The target is Globin-3, a haem protein from the fluke Paramphistomum epiclitum. The site is a mostly helical surface with an adjoining loop, and the binder is an 82-residue minibinder. All structures and binding effects described here are computed, and none has been measured.

Target sequence: TLTKHEQDILLKELGPHVDTPAHIVETGLGAYHALFTAHPQYIIHFSRLEGHTIENVMQSEGIKHYARTLTEAIVHMLKEISNDAEVKKIAAQYGKDHTSRKVTKDEFMSGEPIFTKYFQNLVKDAEGKAAVEKFLKHVFPMMAAEI

Starting binder sequence: PSLRERIRSSRLSPSDRRLLRSSLRFAESYPGFSRAGIDRSLAARTARLIEALLREGGAASEEQIAKLRRLRARFLAAAARQ

This is the structural model for those sequences.
């Protein structure tokens, strides 16, 4: 898991991107834009996005819901990262919320490198960029365990 | 021709056209674009695609050219975000 130093770097550097409800949504929108750019076929796994395509999904009300919940889960797990039992509980609940019948563990895990790159691009410090990867590689398997 | 039609008929690859359309729609919807919006690497790619579209030329209005230049500048600013 992350050291206290790594956690402190990430909380400081990600803070401006998650400090308001609007920023939380915008950050998640950026992450999902990156995901769907790489894997437009994954849109079908999101029930609130029914009927949308890559050309219009980013303007939907449904994507705002998923953007918010993704970012909130990430921030919550980061704040609790020193408490592995609590992180596992948060990750399990988020993963359980993704148990649409069509998403596989492999498909879910394919998002990890996309989100890692996105969040690394929000962080300036090289040590912070490494911590993003360490963090997401730690929590993604926990989320995927419930799929 | 409309911007959407110009992209459709461009020499860009299908994946490049897809990125360009989705990035432009994202920029239209979210003015917080330069803070934590589009991924910086995708913003840089989008700016290069706009430049390529401008270089193709064709029968583009001055208004469309100006719009494309403003959009390119926004994506370059997003790509340079620190």
């Amino acid at each position: 898991t992350l050291t206290k130093h790594e956690q402190d770097i990430l909380l400081k550097e990600l803070g401006p991107h998650v400090d308001t409800p609007a920023h939380i949504v915008e950050t998640g929108l950026g992450a999902y834009h990156a995901l769907f750019t790489a894997h437009p076929q994954y849109i079908i796994h999101f029930s609130r996005l029914e009927g949308h395509t890559i050309e219009n999904v980013m303007q939907s009300e449904g994507i705002k819901h998923y953007a918010r919940t993704l970012t909130e889960a990430i921030v919550h797990m980061l704040k609790e990262i020193s408490n592995d039992a609590e992180v596992k509980k948060i990750a399990a609940q988020y993963g359980k919320d993704h148990t649409s019948r069509k998403v596989t563990k492999d498909e879910f895990m394919s998002g990890e490198p996309i989100f890692t790159k996105y969040f690394q691009n929000l962080v300036k410090d090289a040590e912070g960029k490494a911590a993003v990867e360490k963090f997401l590689k730690h929590v993604f398997p926990m989320m995927a365990a419930e799929i | 021709p409309s911007l959407r039609e110009r992209i459709r008929s461009s020499r860009l690859s299908p994946s490049d056209r897809r990125l360009l359309r989705s990035s432009l729609r994202f920029a239209e919807s979210y003015p917080g674009f330069s803070r934590a919006g589009i991924d910086r690497s995708l913003a840089a790619r989008t700016a290069r695609l706009i430049e390529a579209l401008l270089r193709e030329g064709g029968a583009a209005s001055e208004e469309q050219i100006a719009k494309l230049r403003r959009l390119r500048a926004r994506f370059l600013a997003a790509a340079a975000r620190q």

In the starting model, the binder's second helix lies against target L29, H33, I54, E55, M58 and Q59. The following loop and the start of the third helix reach target H17, T27, T37, Y118 and N121. Each mutant is made from and compared with the reference, the best design so far, which is initially the starting binder.

What happens when R40Q puts a neutral amide in the binder's third helix?

Prediction: The mutant ranks worse and is set aside. Binder R40 rests against target N121 and hydrogen-bonds to its backbone, although it also lies near the like charge of target K129. Glutamine cannot be placed reliably, so it is only an inference that the N121 contacts outweigh the repulsion.

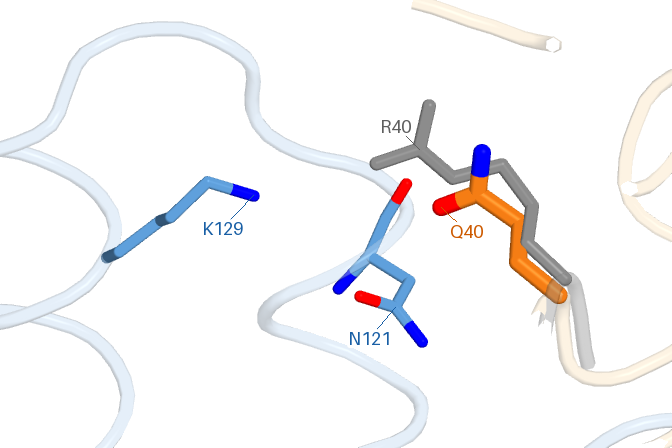
R40Q, with the old side chain in gray, the new one in orange, and target N121 and K129 in blue. These views use one predicted model apiece and draw its polar contacts as dashes; the text goes by what most predictions agree on, which may be fewer bonds.

How does G37T, in the binder's loop, compare with the reference?

Prediction: It ranks about the same and is not kept. The glycine backbone hydrogen-bonds to target Y118, whereas the threonine backbone bonds to the backbone of target G30. Some contacts elsewhere disappear, including that of binder A36 with target T27, and the new bond may roughly offset the losses.

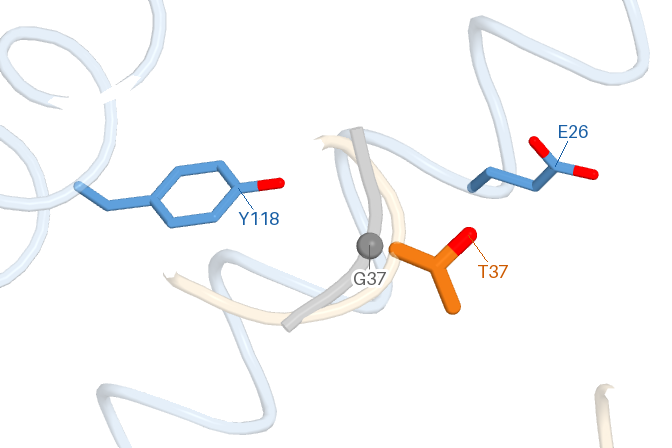
G37T, shown with target E26 and Y118.

What does Y30F, which removes a hydroxyl from the same loop, do?

Prediction: It makes a far poorer predicted binder, so tyrosine stays. Binder Y30 lies against target L29 and K64 and hydrogen-bonds to the backbone of target M58. Phenylalanine retains the ring but has no dependable placement, suggesting that the hydroxyl helps anchor it.

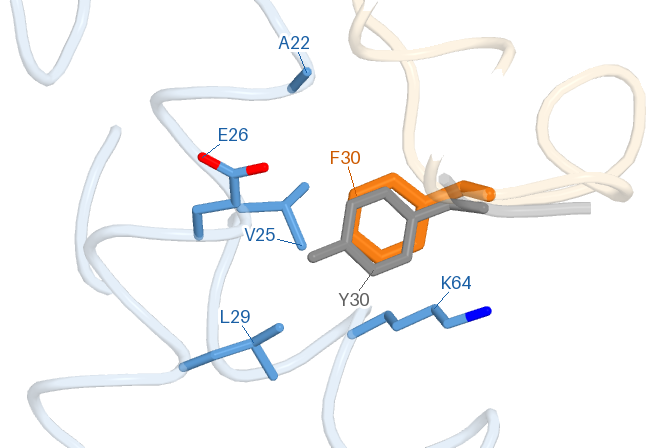
Y30F, with the old binder laid onto the new pose, beside target A22, V25, E26, L29 and K64.

Where does S41E, in the binder's third helix, rank?

Prediction: It comes out about level, and the reference stands. Serine only grazes target K117 and N121, while glutamate packs against K117 and forms a salt bridge with it. Other contacts come and go. Exposed salt bridges often gain little over contact with water, which may apply here.

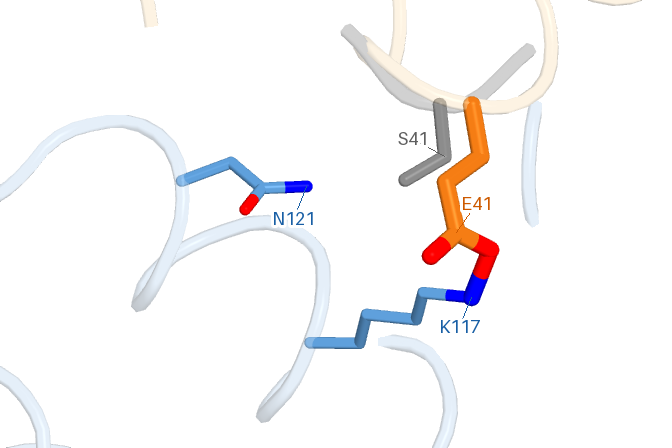
S41E beside target K117 and N121.

How does the binder fare with R40W, an aromatic mutation in its third helix?

Prediction: It falls far behind in the prediction, and R40 remains. The modelled arginine contacts with target N121 give way to a tryptophan whose position is uncertain. Since glutamine also ranks worse, the site may favor arginine's combination of reach, flexibility and hydrogen-bond donors.

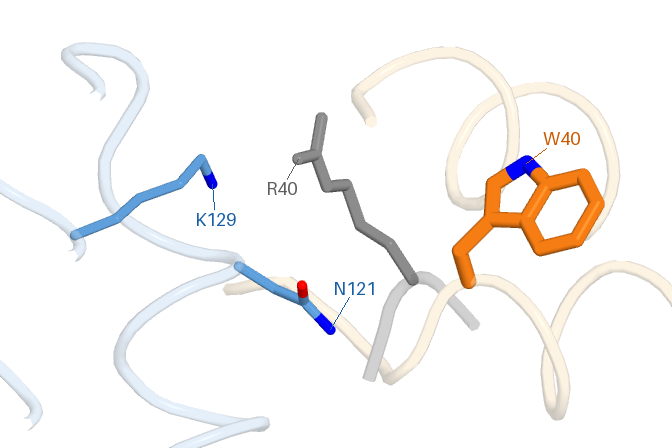
R40W with target N121 and K129.

What is the effect of A36D, which adds a negative charge to the binder's loop?

Prediction: The mutant is inferior by the score and is dropped. Alanine touches target H17 and T27, and its backbone hydrogen-bonds to target Y118. Aspartate has no trustworthy position in the model. A short, polar side chain may suit this spot poorly, and target E26 nearby carries the same charge.

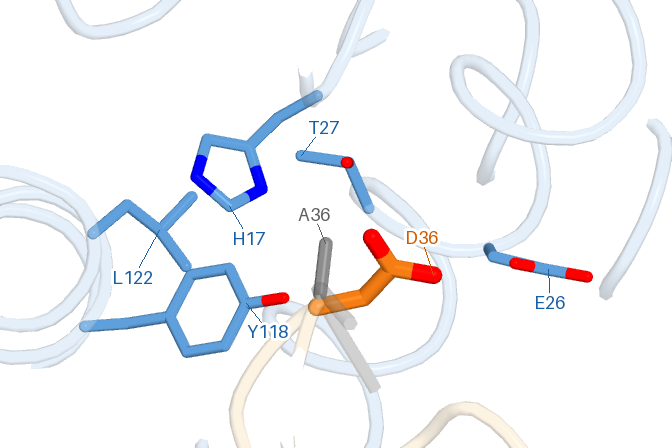
A36D among target H17, E26, T27, Y118 and L122.

What follows from L42M, an exchange of hydrophobic residues in the binder's third helix?

Prediction: The design ranks far worse, so leucine is retained. Binder L42 sits against target A34 and T37, but methionine cannot be located with confidence. Its longer side chain may be hard to accommodate, though the contacts do not explain so large a drop.

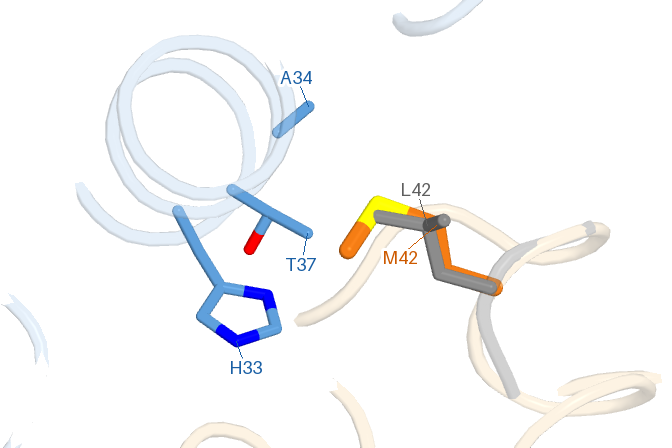
L42M next to target H33, A34 and T37.

How does S22Y, in the binder's second helix, affect the ranking?

Prediction: The mutant ranks better and becomes the reference. Serine hydrogen-bonds to target H33 and touches target I54. Tyrosine bonds to the H33 backbone and packs among target H33, F36, T37, I54 and M58. Its ring probably fills a largely hydrophobic patch that serine cannot span. Elsewhere, binder S23 and S41 gain hydrogen bonds to target H33 and K117, respectively.

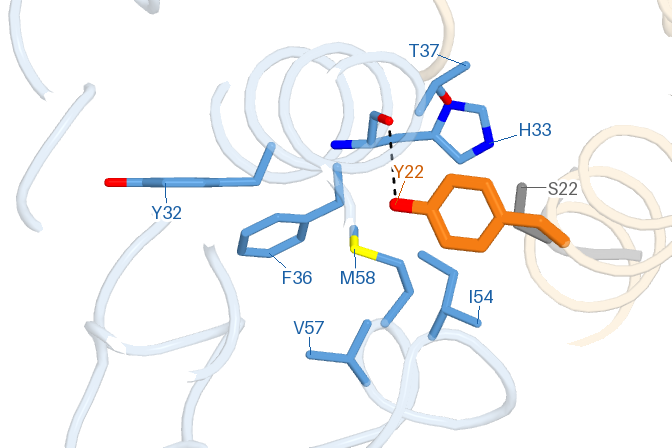
S22Y with target H33, F36, T37, I54 and M58 among the residues drawn.

With S22Y carried forward, what does A36L do in the binder's loop?

Prediction: It yields a better predicted binder, which is the new reference. Alanine's contact with target H17 and backbone bond to target Y118 are replaced by leucine packing against target E26. The backbone of binder G37 now bonds to target N121, and binder D39 forms a salt bridge with target K117, while a few other contacts lapse. The benefit may come from covering the nonpolar stem of E26, from the loop resettling, or both.

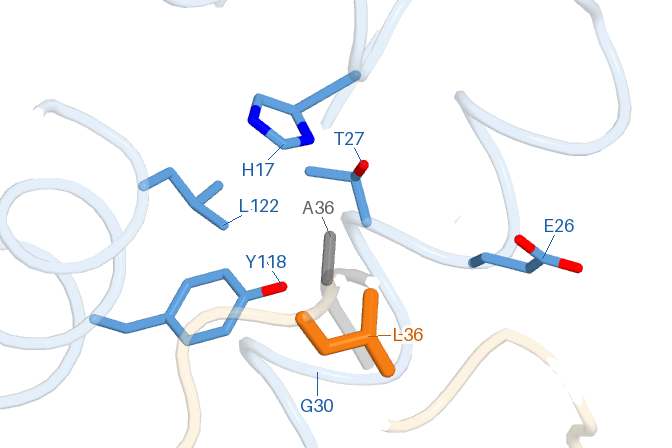
A36L among target H17, E26, T27, G30, Y118 and L122.

What happens when L42S puts a small polar residue in the binder's third helix?

Prediction: The ranking is essentially unchanged, and the mutation is not adopted. Leucine packs against target T37, which serine only brushes, while binder Y30 gains contact with target M58. Leucine's packing thus seems dispensable in this reference. The methionine result, obtained in the starting binder, may reflect poor fit more than a need for leucine.

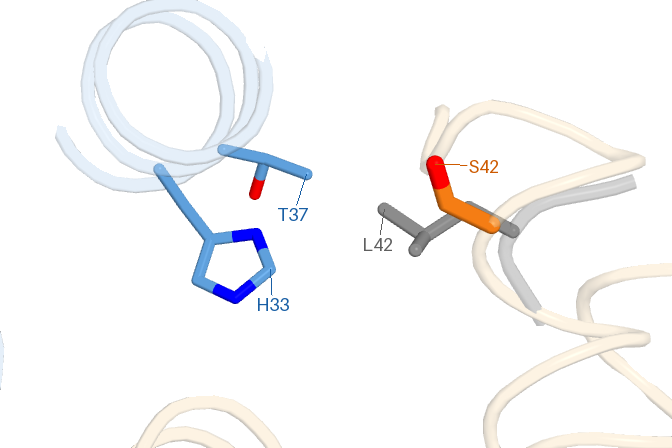
L42S beside target H33 and T37.

Where does L19Y, in the binder's second helix, come out?

Prediction: It is about even with the reference, which stays. Leucine has no lasting contact with the target, and tyrosine reaches target T37. However, binder R35 loses touch with target H23, and the salt bridge from binder D39 to target K117 disappears, possibly cancelling any gain.

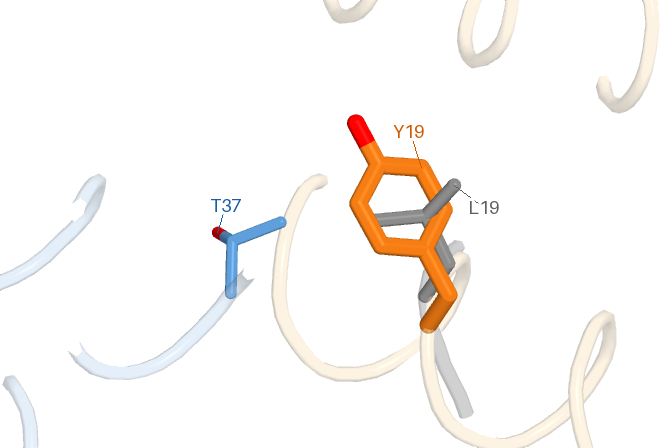
L19Y with target T37.

How does L36N, an amide of similar size in the binder's loop, compare?

Prediction: It is far inferior by the score, and L36 is kept. Whereas leucine lies against target E26, asparagine touches target H17, E26 and T27, hydrogen-bonds to H17 and T27, and restores the backbone bond to target Y118. Yet binder Y22 loses its bond to the backbone of target H33. That loss, or the cost of stripping water from an amide, may outweigh the new bonds. Together with A36D, this suggests a preference for a nonpolar side chain here.

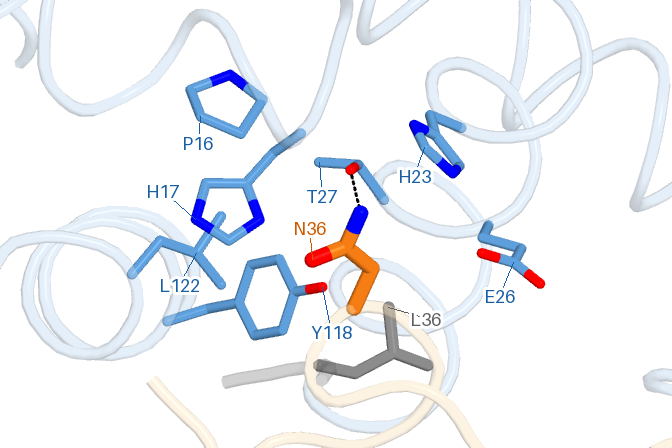
L36N with target H17, E26, T27 and Y118 among the residues drawn.

What does R21H do in the binder's second helix?

Prediction: The mutant comes out ahead and takes over as the reference. Arginine forms a salt bridge with target E55, whereas histidine packs against that residue. Binder R25 also loses contact with target N56. A compact ring may cost less to hold in place than a flexible arginine, but the contacts alone do not account for the gain.

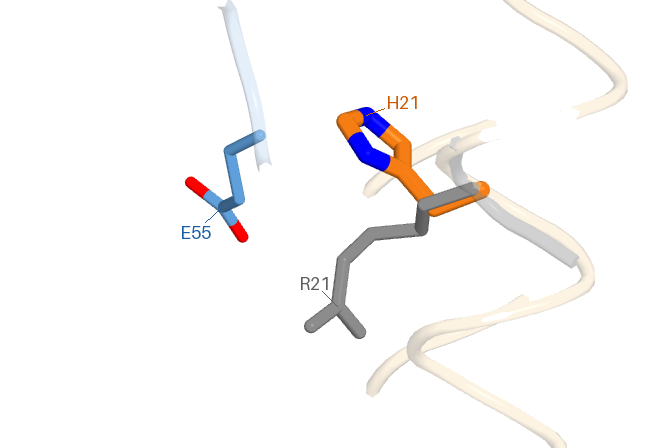
R21H beside target E55.

How does Y22W, a larger aromatic in the binder's second helix, fare?

Prediction: It ranks about the same, so tyrosine remains. Both rings pack against target H33, F36, I54 and M58. Tryptophan also reaches target V57 and hydrogen-bonds to target H33 and T37, but the bond to the H33 backbone is gone, and neither this residue nor binder L42 still packs against target T37. The patch appears to accept either large aromatic.

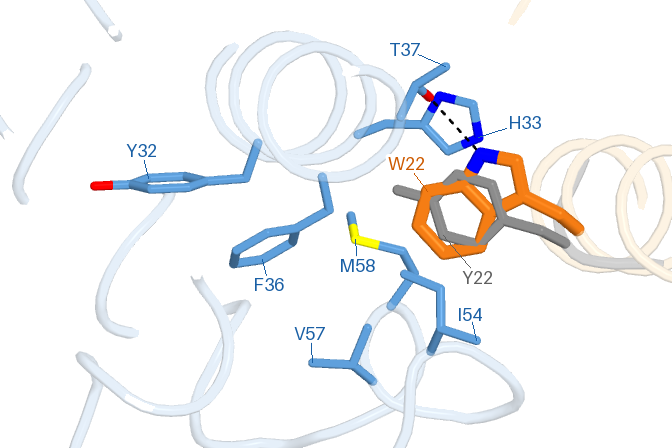
Y22W among target Y32, H33, F36, T37, I54, V57 and M58.

The best design overall carries S22Y, A36L and R21H. It ranks far better than the starting binder, and its interface is predicted with confidence.

Final binder sequence: PSLRERIRSSRLSPSDRRLLHYSLRFAESYPGFSRLGIDRSLAARTARLIEALLREGGAASEEQIAKLRRLRARFLAAAARQ

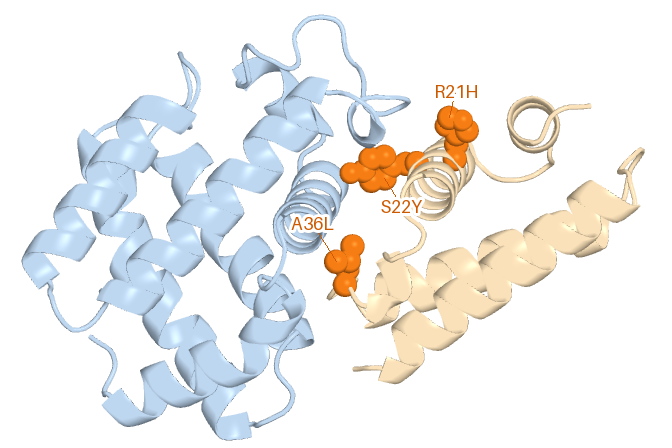
The final complex, with the target pale blue, the binder pale orange, and the side chains from R21H, S22Y and A36L as orange spheres.

Against this target, the predictions favor a large aromatic, tyrosine or tryptophan, at binder position 22 to cover the patch around target H33, F36, I54 and M58. They favor tyrosine at binder position 30, bonded to the backbone of target M58, leucine at binder position 36 against target E26, and histidine over arginine at binder position 21 beside target E55. Arginine is preferred at binder position 40, although that comparison comes from the starting binder and R40 is not among the final contacts. Binder R25, F26, R35 and D39 also contribute to the modelled interface, but no mutant tests them.

The predictions argue against removing the hydroxyl of binder Y30, and against aspartate or asparagine at binder position 36, glutamine or tryptophan at 40, and methionine at 42. They also caution against judging a mutation by the polar bonds it adds, since a new salt bridge can leave the ranking unchanged and new hydrogen bonds can accompany a far poorer predicted binder.